Side-chain variants of a minibinder against Gp37 protein

The site on Gp37 protein from Betaproteobacteria posed a problem of mixed chemistry. Its strands and loops placed acidic, basic and nonpolar groups close together, so a binder had to cover the greasy surfaces while leaving the charges paired or in water. All structures and binding outcomes described here were predicted by computation, not measured.

Target sequence: MATTVEIIDALVARLQARLPGLLVEYFPERPAEYRLNHPAGALLVSYLGSQFAAPVDAGIVAQPRTLKLSVTVVLRQLNGRTGAVAVLDDVRRALVGYRLPDCRKLQATAERFLGQTSGLWQYAVDLATQGMQIEEDDAADSPILTQVNHEEQP

Starting binder, 66 residues: SRRRGWRLEQRARRIRDDGELVVRVRDVLRRNGRPVTDLELVVFTESTAREVNRLFRQHAARIAAQ

Predicted structure:
Amino acid sequence: MATTVEIIDALVARLQARLPGLLVEYFPERPAEYRLNHPAGALLVSYLGSQFAAPVDAGIVAQPRTLKLSVTVVLRQLNGRTGAVAVLDDVRRALVGYRLPDCRKLQATAERFLGQTSGLWQYAVDLATQGMQIEEDDAADSPILTQVNHEEQP
Amino acid sequence: SRRRGWRLEQRARRIRDDGELVVRVRDVLRRNGRPVTDLELVVFTESTAREVNRLFRQHAARIAAQ
């Protein structure tokens, strides 16, 4: 089963393949320090979290999972064929209906204007998909802390 | 003939759901013909379906060993 990191890496790879003229990377850990050092612009990928439904069976924990993702568009131009508004169309074209590993087809859930900061126009495209959360296999698992079992034996 | 009373049935089938190919998993553990535990769910790859089936098989083995 694909990990969340693998799923996000696949999203980045899809954007890189479909919009090769833009810098595609993870959303910066220090957003206030972010600098656009690319002539055209950037797409910044965020994991916004997941919602987990109740397990579908009592014997194993297997839960439907809704993943929430976002792509921040950062460009110096707002309008025109190379501006931020046109890039939003390209991002949605690249992603809506695309399947990330172990997920349903992506759908767009919102598109938001974030403002202009330091000459950079910023928008977000919010996306959702469905995957699963499944328990790890511990049946053959020797407890990593087997010393607790041996030391605690009365 | 060996009569243990336990029977495990596991099925995973590709289906089309809303235009997407997904995998429906149906697993049942029976004792003397009666279901003891079961699982039905939809997953999105055959790899995940195999993982679910392996987990259910281990769960069934633990129940049968009690």

Every mutation was made in the binder, and each trial was compared with the parent sequence, meaning the best design up to that point.

Trial 1 combined L39R and V42F in the third strand, where L39 lay against target D57 and V42 grazed target R104 and M132. The pair was expected to hurt binding and was dropped. No reliable bound arrangement emerged, and the effects of added charge and added bulk could not be separated.

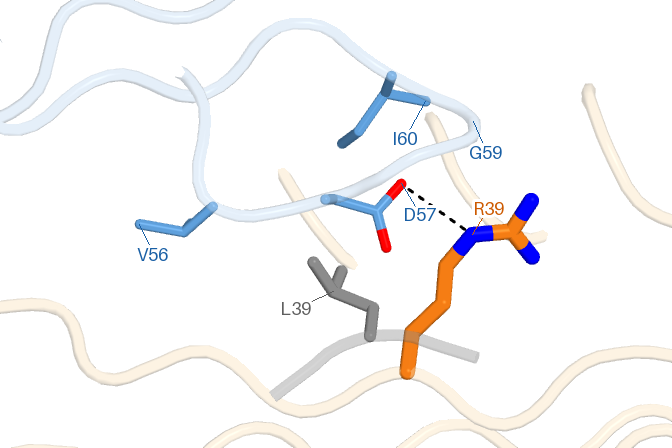
L39R is shown with the old side chain in gray, the new one in orange, and target V56, D57, G59 and I60 in blue. Here and below, any dashes link polar atoms that lie close in one sampled model; some don't hold up in repeat predictions, and the text doesn't count them.

Trial 2 made G19S at a loop glycine that only brushed target K105. This was expected to hurt greatly, and the complex could not be modelled with confidence. The loop may have needed a backbone shape that glycine adopts more easily than serine.

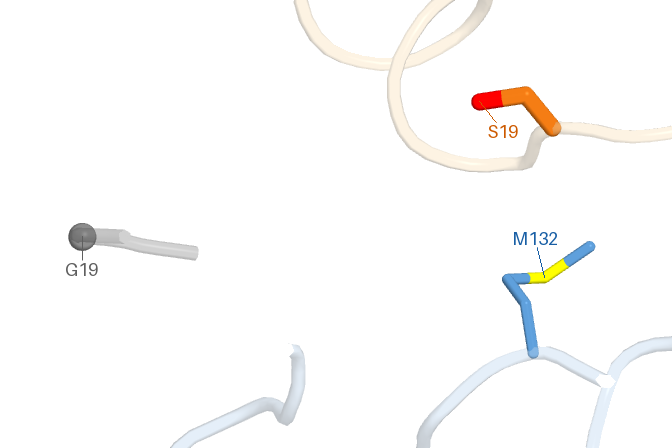
G19S is overlaid on the earlier pose, near target M132.

Trial 3 paired L39K with F44N. Binder L39 touched target D57, while loop residue F44 made a backbone hydrogen bond to target R99 and rested against D102, C103, R104, Q130, G131 and M132. Together the mutations were expected to hurt severely, leaving the binder's placement uncertain. Both replaced nonpolar side chains with polar ones, so either could have disrupted packing.

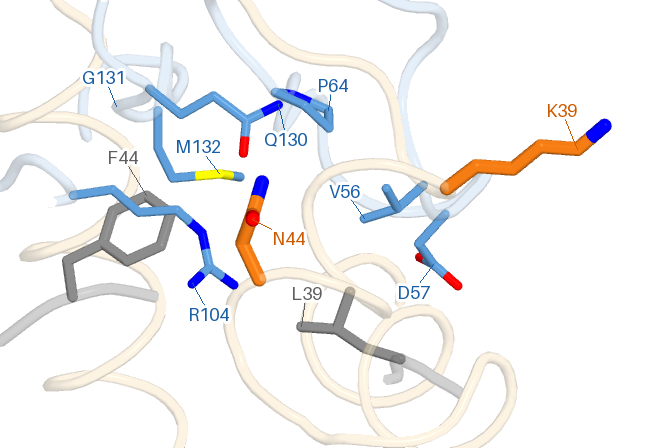
F44N and L39K are overlaid on the earlier pose, with target residues including V56, D57, R104 and M132.

Trial 4 changed the same neighbor of target D57 on its own, through L39E. The mutation was expected to hurt greatly and gave no dependable pose. Repulsion between acids was plausible, but the arginine and lysine variants had also fared poorly. Although those carried second mutations, a preference for a nonpolar residue fitted all three.

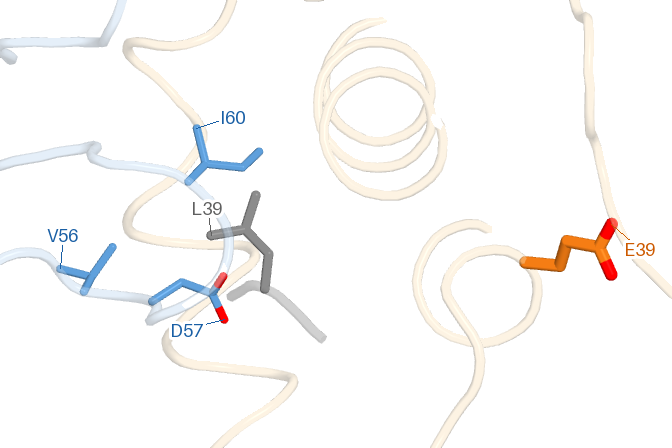
L39E is overlaid on the earlier pose, beside target V56, D57 and I60.

Trial 5 introduced Q58R in the helix, where glutamine had hydrogen-bonded to target D137. It was expected to help greatly, and the variant became the parent sequence. Arginine formed salt bridges with target E135 and D137, and binder F56 gained contact with target A58. A long, positively charged side chain probably suited this acidic loop, at least in this background.

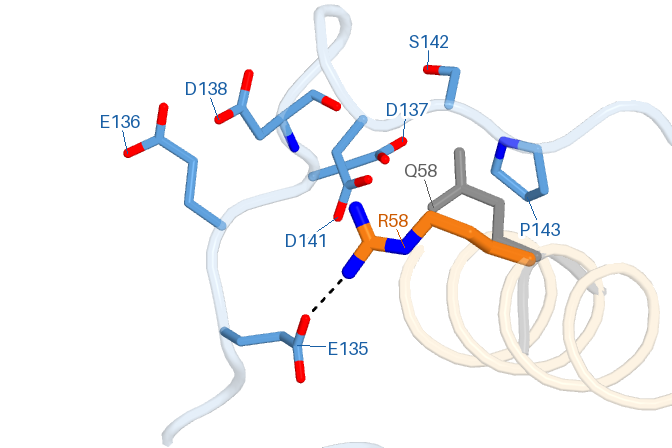
Q58R is shown near target E135, E136 and D137, with the old binder laid onto the new pose.

Trial 6 tested F44H, replacing the ring that lay across target D102 to R104 and Q130 to M132. Histidine was expected to hurt badly, and no trustworthy pose was obtained. Its more polar ring may have been costly to bury without suitable hydrogen-bond partners.

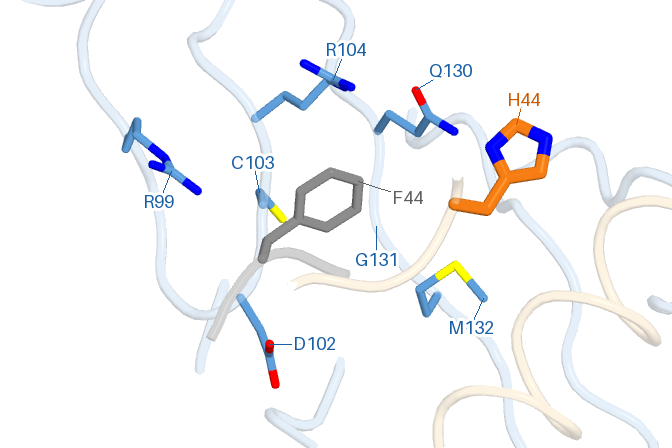
F44H is overlaid on the earlier pose, among target R99, D102 to R104 and Q130 to M132.

Trial 7 replaced that same phenylalanine through F44P and added T45S, at a threonine that touched and hydrogen-bonded to target D102. The pair was expected to help, and both were carried forward. Binder P44 kept the contacts with target R99 and D102 to R104 but gave up Q130 to M132, while S45 preserved the bond to target D102.

Elsewhere, binder D17 gained a backbone hydrogen bond to target R104, binder V22 settled against that arginine, and binder S47 bonded to the backbone of target M1. Binder T48 lost its bond to target D102, and packing against target A58 was lost. Proline may have fixed the loop in a favorable shape, but neither mutation was tested alone.

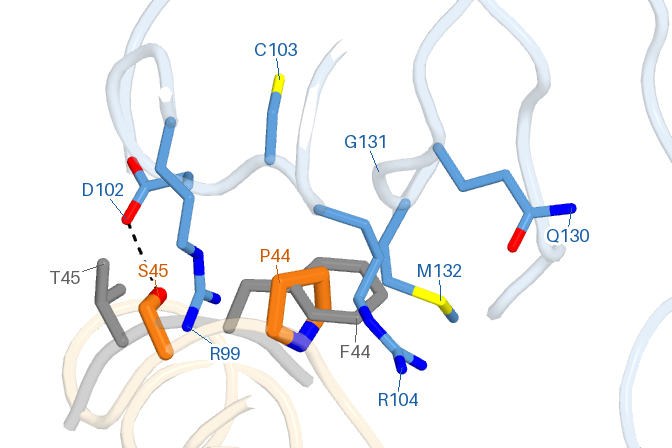
F44P and T45S are shown with target R99, D102 to R104 and Q130 to M132.

Trial 8 made L55A, shortening a helix residue that contacted target I60, I134, E135 and D137. This was expected to help, and it entered the parent sequence. Alanine still touched target I60 and E135, while binder V52 reached target I134 and binder R58 lay against target D137. The smaller side chain probably let the helix sit closer, although binder E51 also came near the like charge of target E136.

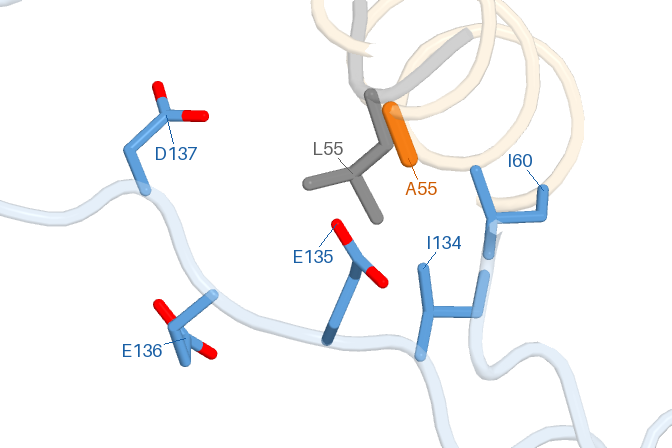
L55A is shown with target I60 and I134 to D137.

Trial 9 placed D38T in the third strand, where aspartate had only skimmed target D57. Predicted binding was about the same, so the parent sequence stood. Threonine made only marginal contact with target D57 and A58, consistent with a peripheral position.

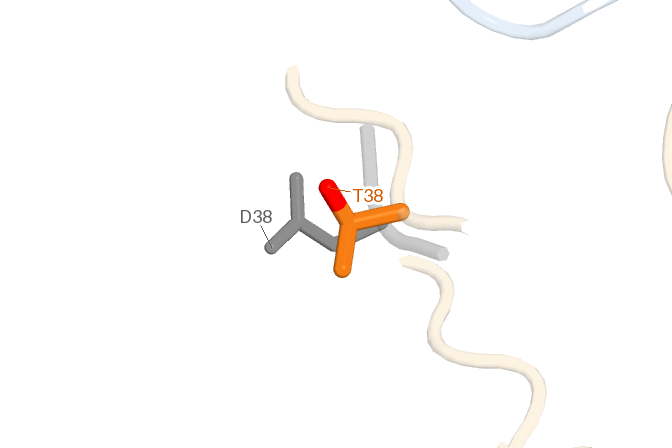
D38T is shown with no target residue close enough to draw.

Trial 10 tested L21D at a second-strand residue whose backbone hydrogen-bonded to target R99. It was expected neither to help nor to hurt. The bond persisted, presumably because it did not depend on the side chain.

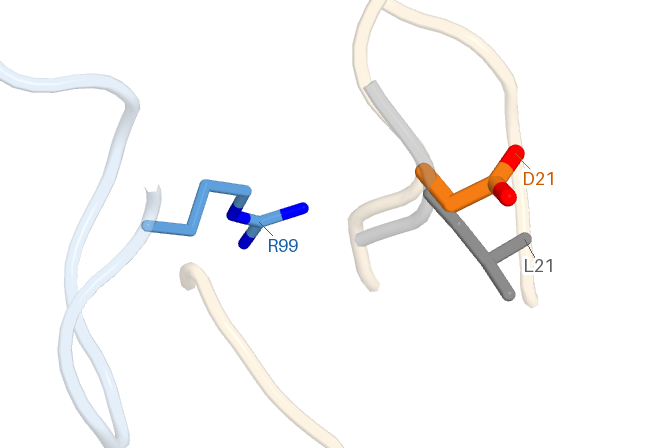
L21D is shown beside target R99.

Trial 11 combined N53S and R58A. Binder N53 had no stable target contact, whereas R58 formed salt bridges with target E135 and D137. Little change in binding was expected, and neither mutation was kept. S53 remained free of the target, and the alanine only grazed target D137. The contacts did not explain why losing the bridges cost so little after trial 5.

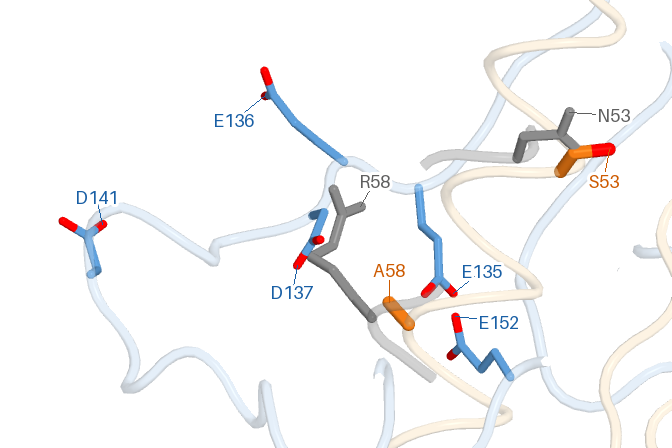
R58A and N53S are shown with target E135 to D137, D141 and E152.

Trial 12 made S1D at the binder's amino terminus, which had no lasting contact with the target. Binding was expected to stay much the same. Aspartate likewise found no steady partner, probably remaining in water.

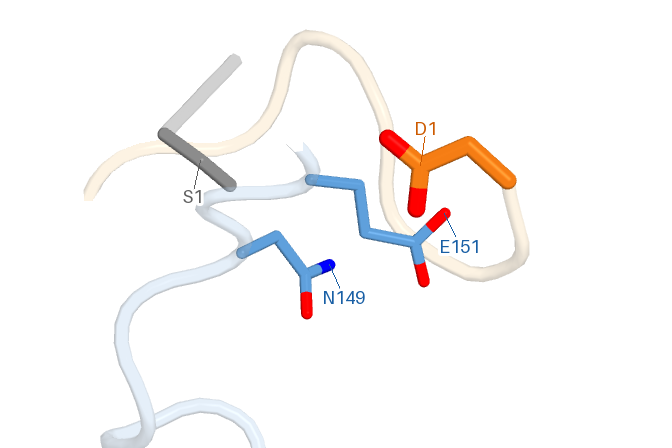
S1D is shown with target N149 and E151, with the old binder laid onto the new pose.

Trial 13 joined R3F, at a loop position without a stable partner, to R58Q, at the arginine bridging target E135 and D137. The expected effect was negligible. The pose shifted, with F3 touching target P143 and Q58 hydrogen-bonding to target D137. Binder L8, Q10 and R54 gained contacts with target L145, N149 and E135, respectively. These may have offset the lost bridges, although trial 11 suggested that arginine had already become dispensable.

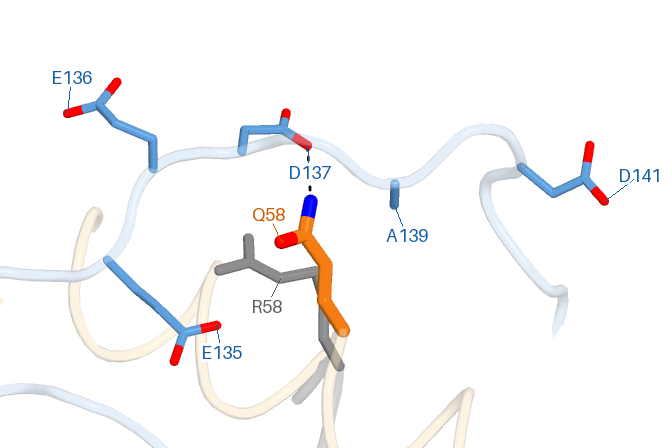
R58Q is shown with target E135 to D137, A139 and D141.

Trial 14 reversed a first-strand charge through E9R, where glutamate had made no steady contact. No appreciable change in binding was predicted. Arginine formed a salt bridge with target E151, whose benefit may have been cancelled by the cost of shedding water.

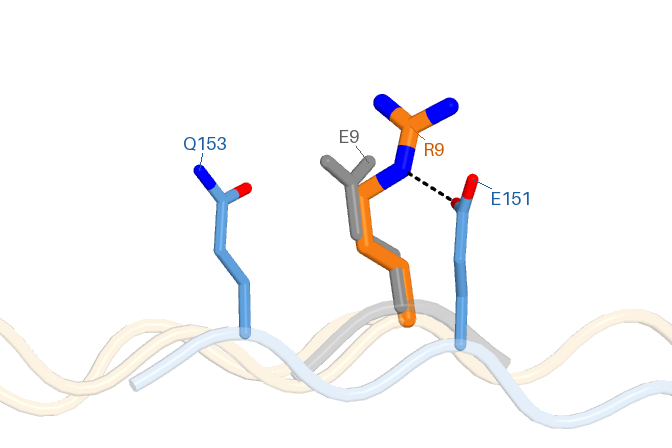
E9R is shown with target E151 and Q153.

Trial 15 introduced A65L near the end of the helix, where alanine had no persistent target contact. The mutation was expected to be neutral. Leucine did not engage the target either, so its extra surface apparently went unused.

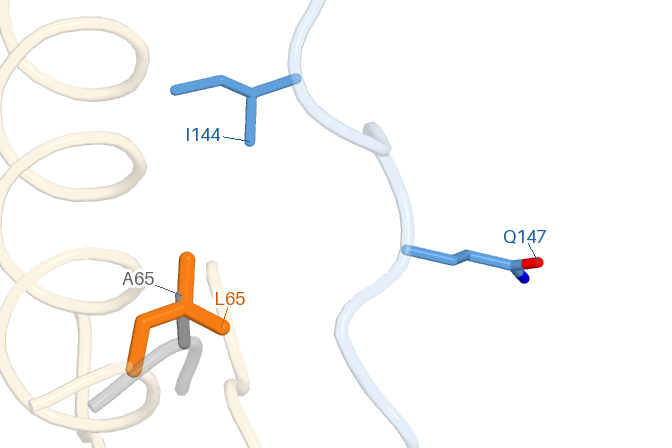
A65L is shown with target I144 and Q147.

Trial 16 combined Q10T and A55R. Binder Q10 had rested on target H150, and A55 on target I60 and E135. The combination was expected to hurt and was discarded. T10 only brushed target H150 and E151. R55 gained a salt bridge to target D137, but binder R58 lost its bridge to target E135 and binder E51 left target M1. Crowding at position 55 would agree with trial 8, though Q10T may have contributed.

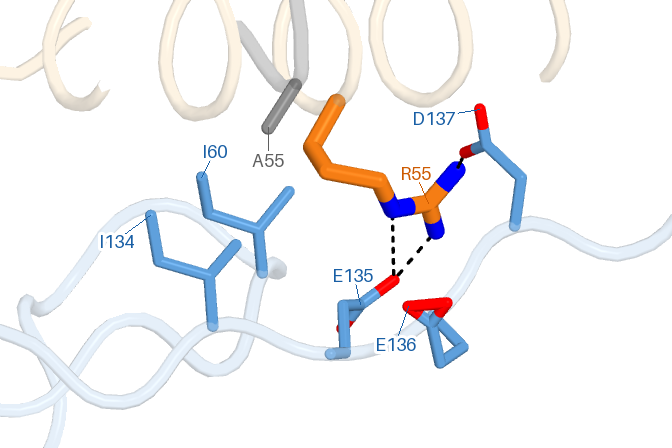
A55R is shown with target I60 and I134 to D137.

Trial 17 made R4F at a loop arginine lying against target Q147. Predicted binding hardly moved. Phenylalanine made no stable contact, suggesting that the original one contributed little.

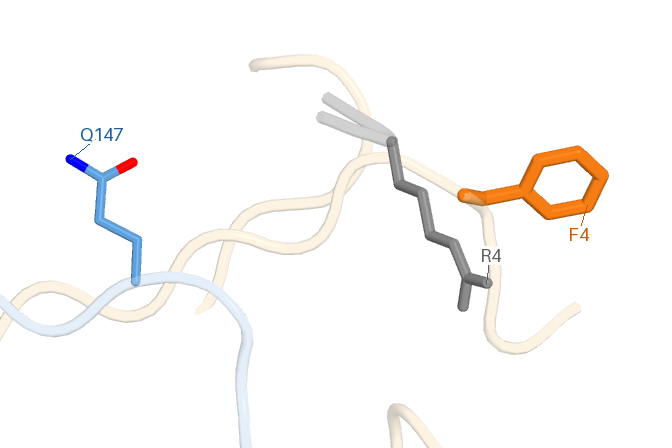
R4F is shown with target Q147.

Trial 18 paired S1D, at the free terminus, with T48A, at a helix residue touching target M1 and M132. The pair was expected to make little difference and was not retained. Binder D1 stayed unengaged, and A48 touched only target M1. New contacts from binder R11, P44 and S47 to target Q153, G131 and M1, respectively, may have compensated.

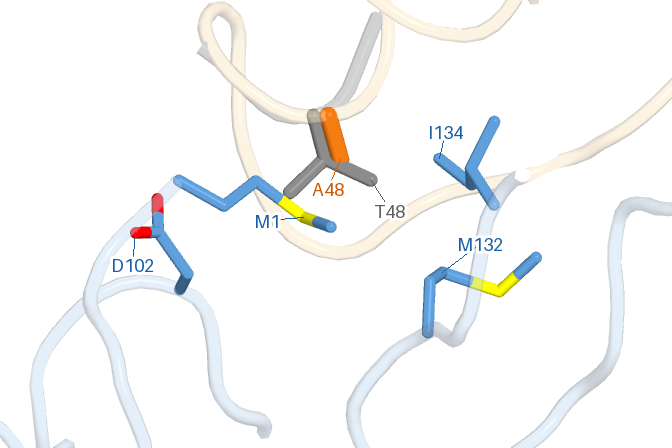
T48A is shown with target M1, D102, M132 and I134.

Trial 19 combined E20Q and P44W. Binder E20 had formed salt bridges with target R99 and R104 and bonded to the backbone of K105, while P44 contacted target R99 and D102 to R104. These mutations were expected to hurt greatly. Q20 retained only target K105, and although W44 reached target Q130 and G131, binder D17 and V22 lost their hold on target R104. The missing charge, the bulky ring or both probably disturbed the network around that arginine.

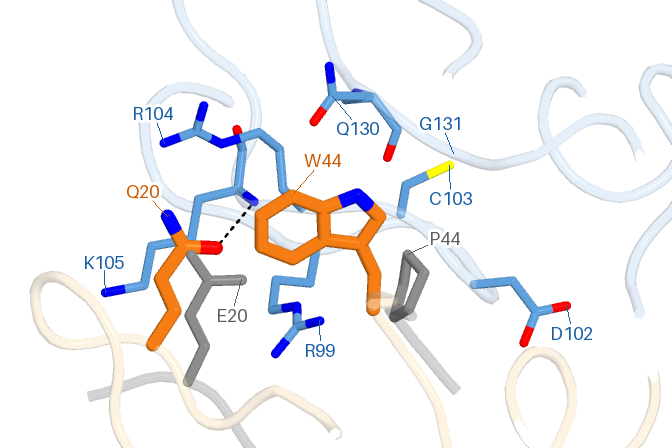
P44W and E20Q are shown with target R99, D102 to K105, Q130 and G131.

The best design overall came from trial 8 and carried F44P, T45S, L55A and Q58R. It was predicted to bind far better than the start, with a confidently modelled interface.

Final sequence: SRRRGWRLEQRARRIRDDGELVVRVRDVLRRNGRPVTDLELVVPSESTAREVNRAFRRHAARIAAQ

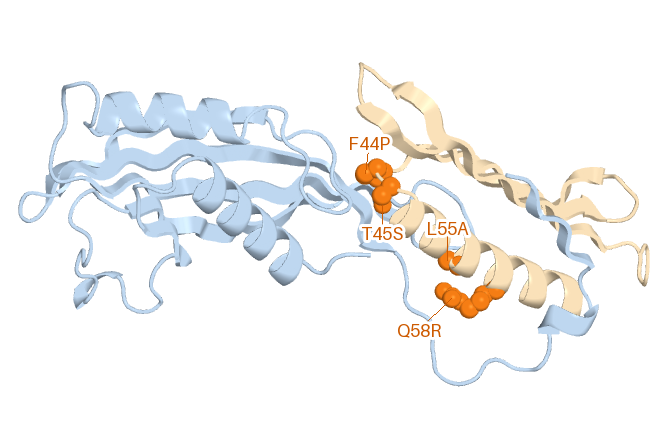
The final complex is shown with the target in pale blue, the binder in pale orange and the side chains that differ from the start as orange spheres.

The predictions favored acidic binder residues at 17 and 20 facing target R104, with E20 also reaching target R99, and a compact P44 and S45 pair against target D102 to R104. Along the helix they favored a small side chain at 55 beside target I60, with binder V52 covering target I134. Arginine at 58 suited target E135 and D137, although later variants tolerated its loss. The predictions also favored keeping binder G19 and a nonpolar residue at 39, and avoiding histidine at 44. Paired mutations argued less directly against asparagine or tryptophan at 44, arginine at 55 and loss of the charge at 20, while changes near the binder's termini offered little expected gain.